Interviewer: How does a helical minibinder grip a surface made mostly of strands, where greasy side chains lie among polar groups that are costly to strip of water? That is the problem posed by this site on FlgA, the flagellar basal body P-ring formation protein of Thalassococcus.

The target sequence is: MKLVSALLTTVLSASTAFADSIVAARNIRPYEVLTADMLLTVPDSVDGAAMHADQLLGMEASVALFSGRTIMLSQVAPPAVVERNAIVPLIFTQGALSIEVEGRALGRGSVGERIRAMNLQSKTSLTAIVQPNGTLLVTE

The starting binder is: RERERERRRRRRRRLRRALRRLERLFRRMVAAARRSGSGSSETMELLSKIYKKIAKEIFRRFF

Structure prediction before any mutation:
């Protein structure tokens, strides 16, 4: 009798360890940054879905998300720090030399992304890497 | 079709070569100033400022 009771207790404890998923609490537009009020945790495991709100907080929606629908990890991305047409510094470095000029982003991008940009003085386009501080590091 | 990309690469290489030549000239000027005893902090600051100004003008010609 004691062995059977121990097995039942163990089984019940294991059944509470299953993964959750996150659904949208309201309609979410593309490029909106996800906040806690937009997310609801549900006791439903879905392959490819976010399992914890922490995986989604501060990310941005890549597509529209609809109220009550499961949020898939493929539907979010790191938030852009540079918007298309933003006026941002272009930084060129060589050795200890650092040159800064005014530029226009020709694409939207998150940290580490390669985007096209234009030097506003020369009107020459170039490729740059988005920096955490919102500047563009010239590469080509 | 890829000719614009190749022109940008050549421009980039010319810029980097020009900036390397400027840096070498600057290092020679600093070394010469130190050998002649003209290596005050004000002199070094002026040389550095001129170097950066010329480098920025060279960059603007290519980009």
């Amino acid at each position: 009798m004691k062995l059977v009771s121990a097995l039942l207790t163990t089984v019940l404890s294991a059944s509470t360890a299953f993964a959750d998923s996150i659904v949208a609490a309201r309609n979410i537009r593309p490029y909106e940054v996800l906040t806690a009020d937009m997310l609801l945790t549900v006791p439903d495991s879905v392959d490819g879905a976010a399992m914890h709100a922490d995986q989604l907080l501060g990310m941005e929606a890549s597509v529209a998300l609809f109220s009550g629908r499961t949020i898939m990890l493929s539907q979010v991305a790191p938030p852009a720090v540079v918007e298309r047409n933003a006026i941002v510094p272009l930084i060129f470095t060589q050795g200890a030399l650092s040159i800064e000029v005014e530029g226009r982003a020709l694409g939207r991008g998150s940290v580490g992304e390669r985007i096209r940009a234009m030097n506003l003085q020369s009107k020459t386009s170039l490729t740059a890497i988005v920096q955490p501080n919102g500047t563009l590091l010239v590469t080509e | 079709r890829e000719r614009e990309r190749e022109r940008r690469r050549r421009r980039r290489r010319r810029l980097r070569r020009a900036l390397r030549r400027l840096e070498r000239l600057f290092r020679r000027m600093v070394a010469a100033a130190r050998r002649s005893g003209s290596g005050s902090s004000e002199t070094m600051e002026l040389l550095s400022k001129i170097y950066k100004k010329i480098a920025k003008e060279i960059f603007r010609r290519f980009f």

Designer: Every structure and binding effect discussed here is inferred by computation, not observed.

Interviewer: The first step is Lys52Tyr, in the binder's second helix, where lysine only grazes the target's Leu97. What happens?

Designer: Predicted binding is essentially unchanged, so the starting design remains the baseline. The new pose is uncertain, leaving no contacts to interpret.

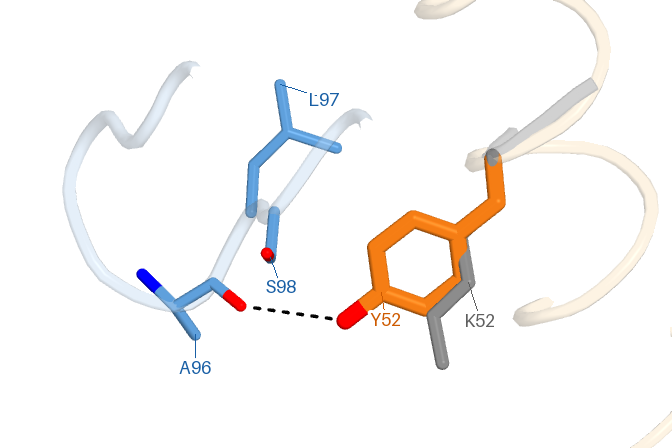
Lys52Tyr, with the old side chain gray, the new one orange, and target Ala96, Leu97 and Ser98 blue. Throughout, dashed lines are the polar contacts of just the one model drawn; the text goes by what most predictions agree on, which may be fewer bonds.

Interviewer: The binder's terminal Phe63 rests against target Leu126 and Glu140, while its backbone hydrogen-bonds to Asn119 and Ser122. What about Phe63Leu?

Designer: It ranks worse. There is no reliable pose, but leucine may cover that patch less well than the ring.

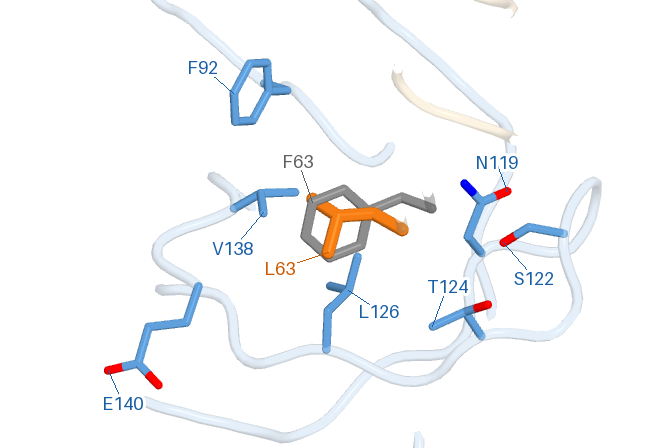
Phe63Leu with target Asn119, Ser122, Leu126 and Glu140.

Interviewer: In the first helix, Leu15 leans on the target's Phe92. How does Leu15Glu fare?

Designer: The swap is predicted to diminish binding. Its geometry is unresolved, though a charged carboxylate is probably a poor partner for that hydrophobic ring.

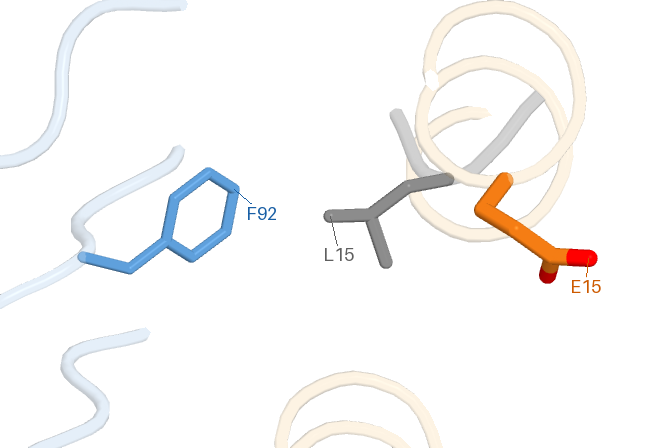
Leu15Glu beside target Phe92.

Interviewer: And Phe59Leu? This second-helix ring sits against target Phe92, Ile99 and Val101.

Designer: That is computed to be unfavorable. Leucine cannot be placed with confidence; it may fit those side chains less fully.

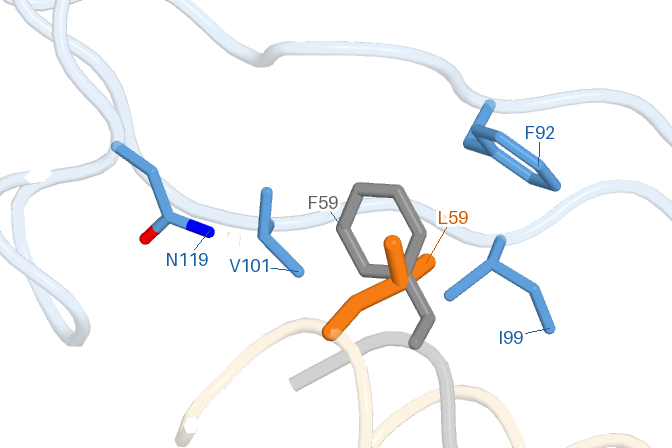
Phe59Leu with target Phe92, Ile99, Val101 and Asn119.

Interviewer: What does Phe59Tyr do at the same cluster?

Designer: Predicted binding is reduced. With no dependable pose, I can only suggest that the added hydroxyl is awkward in such greasy surroundings.

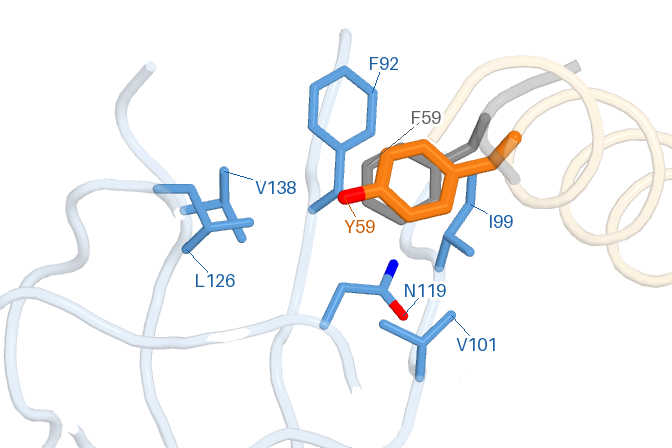
Phe59Tyr with target Phe92, Ile99, Val101 and Val138.

Interviewer: Phe63Ser replaces the ring lying on target Leu126 and Glu140. What follows?

Designer: It is predicted to destabilize the complex. The arrangement is uncertain, but small, polar serine presumably gives up hydrophobic contact.

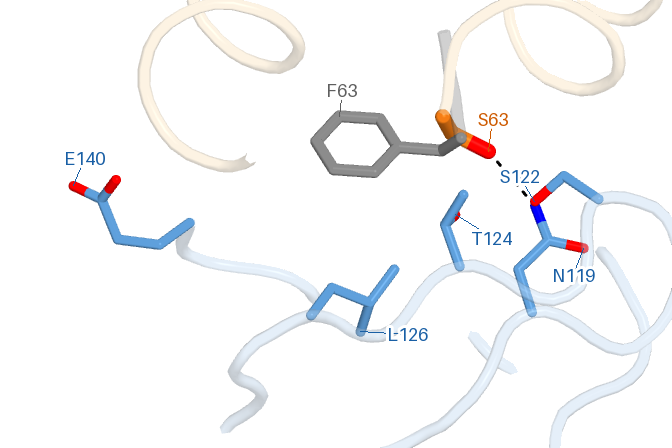
Phe63Ser with target Asn119, Ser122, Leu126 and Glu140.

Interviewer: Arg12, in the first helix, touches target Glu140 and hydrogen-bonds to the backbones of Thr139 and Glu140. What about Arg12Lys?

Designer: It ranks about the same, and the baseline stays. Lysine keeps the Thr139 bond and the packing against Glu140, suggesting that the other hydrogen bond adds little.

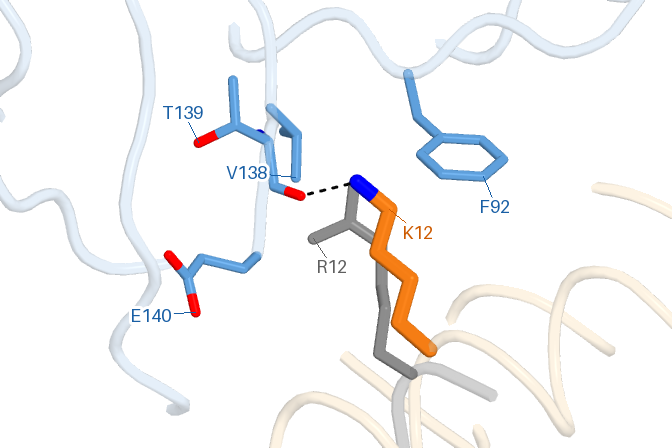
Arg12Lys with target Phe92, Thr139 and Glu140.

Interviewer: How about Lys52Glu, at the lysine that brushes target Leu97?

Designer: This swap ranks worse. No trustworthy pose emerges, and so faint an original contact does not explain the result.

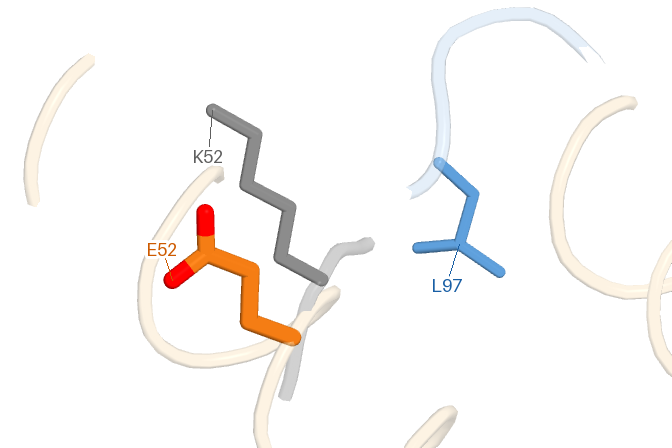
Lys52Glu beside target Leu97.

Interviewer: Arg12Met replaces the arginine bonded to the target backbone at Thr139 and Glu140. What is the outcome?

Designer: It is predicted to boost binding greatly, and it becomes the baseline. Methionine loses those bonds but lies against target Phe92 as well as Glu140, and binder Arg16 gains a hydrogen bond to the backbone of target Thr93. A flexible, nonpolar side chain probably extends the hydrophobic contact around Phe92.

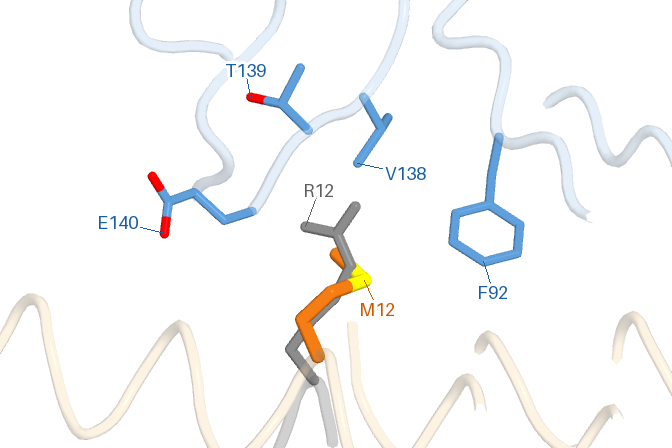
Arg12Met with target Phe92, Val138, Thr139 and Glu140.

Interviewer: On this baseline, Phe63 contacts target Leu126, and its backbone bonds to Asn119, Ser122 and Thr124. What does Phe63Glu do?

Designer: Predicted binding is sharply reduced. Glutamate finds no lasting contact, and binder Met12 leaves target Phe92, although binder Phe62 now touches target Thr124. The charge likely prefers water, loosening this end of the binder.

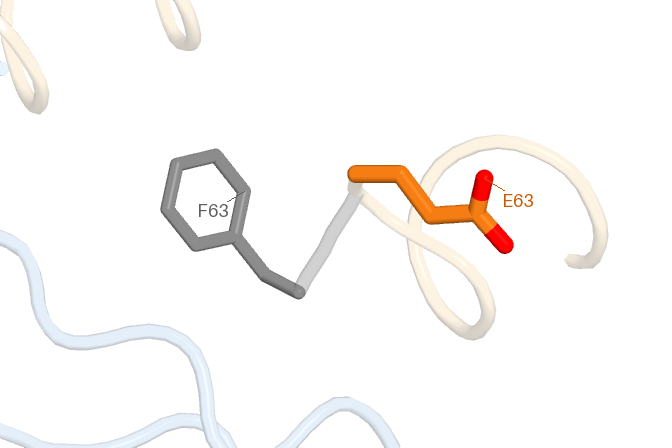
Phe63Glu, with the old binder overlaid on the new pose and no target residue near enough to draw.

Interviewer: With Met12 present, how does Phe59Tyr fare? The original ring still meets target Phe92, Ile99 and Val101.

Designer: It is computed to be strongly unfavorable. Tyrosine keeps those partners, but binder Phe63 loses target Leu126. Accommodating the hydroxyl may disturb the neighboring packing.

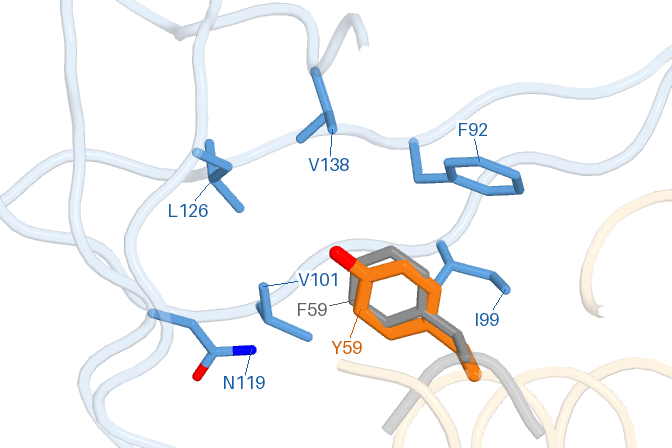
Phe59Tyr with target Phe92, Ile99, Val101 and Leu126.

Interviewer: And Phe63Ile, replacing the ring on target Leu126?

Designer: Predicted binding is about unchanged, so phenylalanine stays. Isoleucine keeps the backbone bonds to target Asn119 and Ser122 and rests on Thr124 instead, while binder Met12 loses target Phe92. A ring seems dispensable here, yet leucine ranks worse on the earlier baseline, so shape or context may matter alongside greasiness.

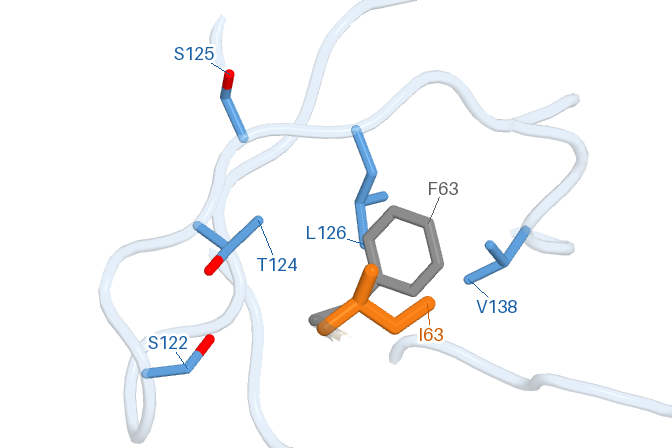
Phe63Ile with target Ser122, Thr124 and Leu126.

Interviewer: Ala55, in the second helix, sits against target Leu97. What comes of Ala55Leu?

Designer: It is predicted to destabilize the complex markedly. Leucine still touches Leu97, but backbone hydrogen bonds vanish from binder Arg16 to target Gln94, and from binder Phe63 to target Asn119 and Ser122. Arg16 instead bonds to the target backbone at Val138 and Thr139, and binder Leu19 meets Gln94. The extra bulk probably shifts the whole binder.

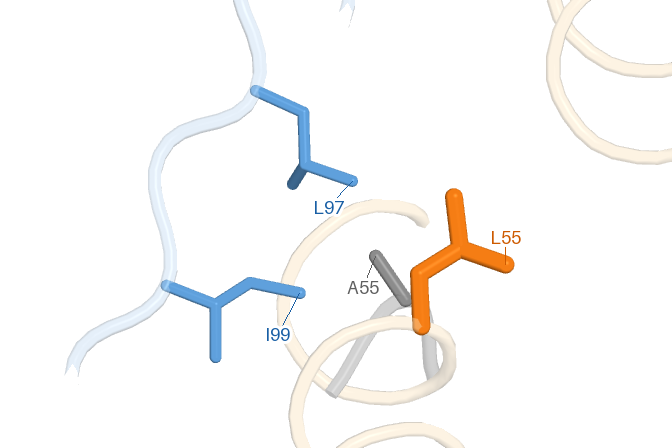
Ala55Leu with target Leu97 and Ile99.

Interviewer: What about Arg9His, where the first-helix arginine scarcely reaches target Glu140?

Designer: It is computed to be roughly neutral and is not kept. Histidine both touches and hydrogen-bonds to Glu140, but that may merely replace bonds to water.

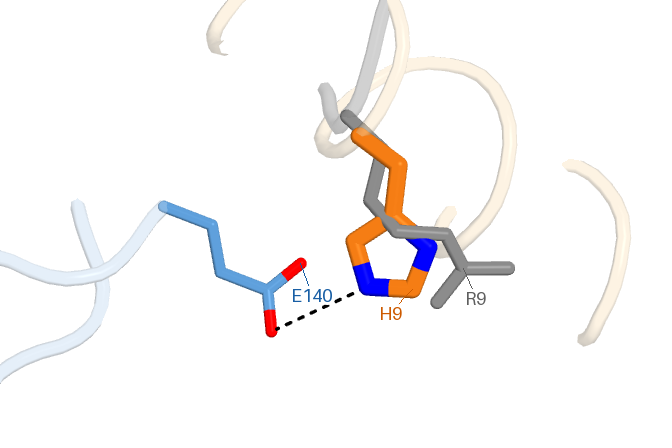
Arg9His beside target Glu140.

Interviewer: Arg60, in the second helix, hydrogen-bonds to target Gln121. How does Arg60Asn fare?

Designer: Predicted binding is improved, and the swap joins Met12 in the baseline. Asparagine bonds to both Asn119 and Gln121 of the target. Binder Lys56 also gains contact with target Val101, and binder Phe59 with target Val138, so the shorter side chain may let the helix settle closer.

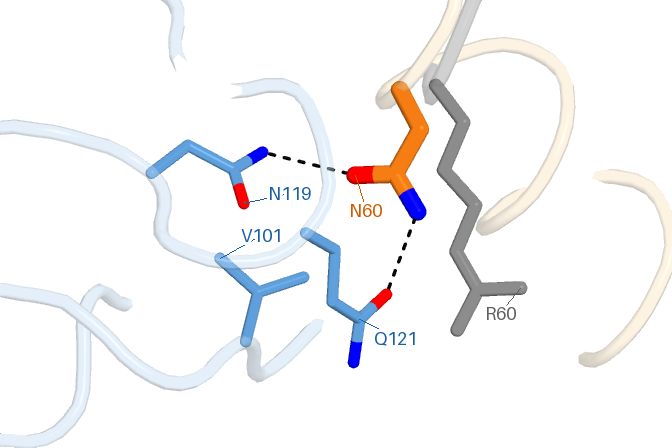
Arg60Asn with target Val101, Asn119 and Gln121.

Interviewer: Phe59 now touches target Phe92, Ile99, Val101 and Val138. What does Phe59Met do?

Designer: It ranks worse, so the baseline holds. Methionine keeps the other partners but misses Val138, while binder Ala55 picks up target Ile99. A flexible chain probably fills this space less well than a flat, nonpolar ring.

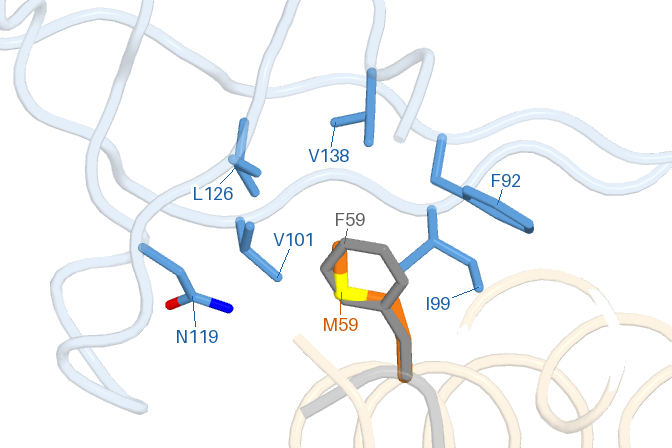
Phe59Met with target Phe92, Ile99, Val101 and Val138.

Interviewer: Which design is best overall?

Designer: The one carrying Arg12Met and Arg60Asn. It ranks far better than the start, and its interface is predicted with confidence.

Its sequence is: RERERERRRRRMRRLRRALRRLERLFRRMVAAARRSGSGSSETMELLSKIYKKIAKEIFNRFF

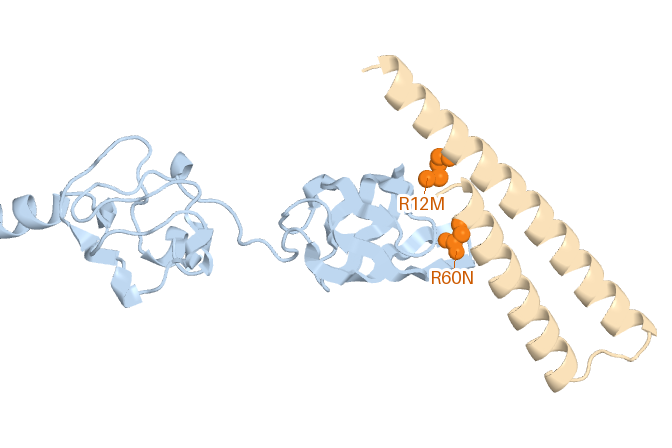
The final complex, with the target pale blue, the binder pale orange, and binder Met12 and Asn60 as orange spheres.

Interviewer: So what does this target want from a binder?

Designer: The predictions favor closely fitted hydrophobic cover over its strands. Binder Met12, Leu15 and Leu19 gather around target Phe92, while binder Leu19, Tyr51 and a small Ala55 meet target Leu97. At binder position 59, phenylalanine is preferred to leucine, methionine and tyrosine. Position 63 suits phenylalanine or, on the Met12 baseline, isoleucine, with its backbone bonded to target Asn119 and Ser122.

Among polar contacts, they favor a short amide at position 60, reaching target Asn119 and Gln121. Binder Arg16 and Lys56 also form modelled hydrogen bonds, though no swap tests them, or Leu19 and Tyr51. The predictions argue against glutamate at binder positions 15, 52 and 63, serine or leucine at 63, and the bulk of leucine at 55.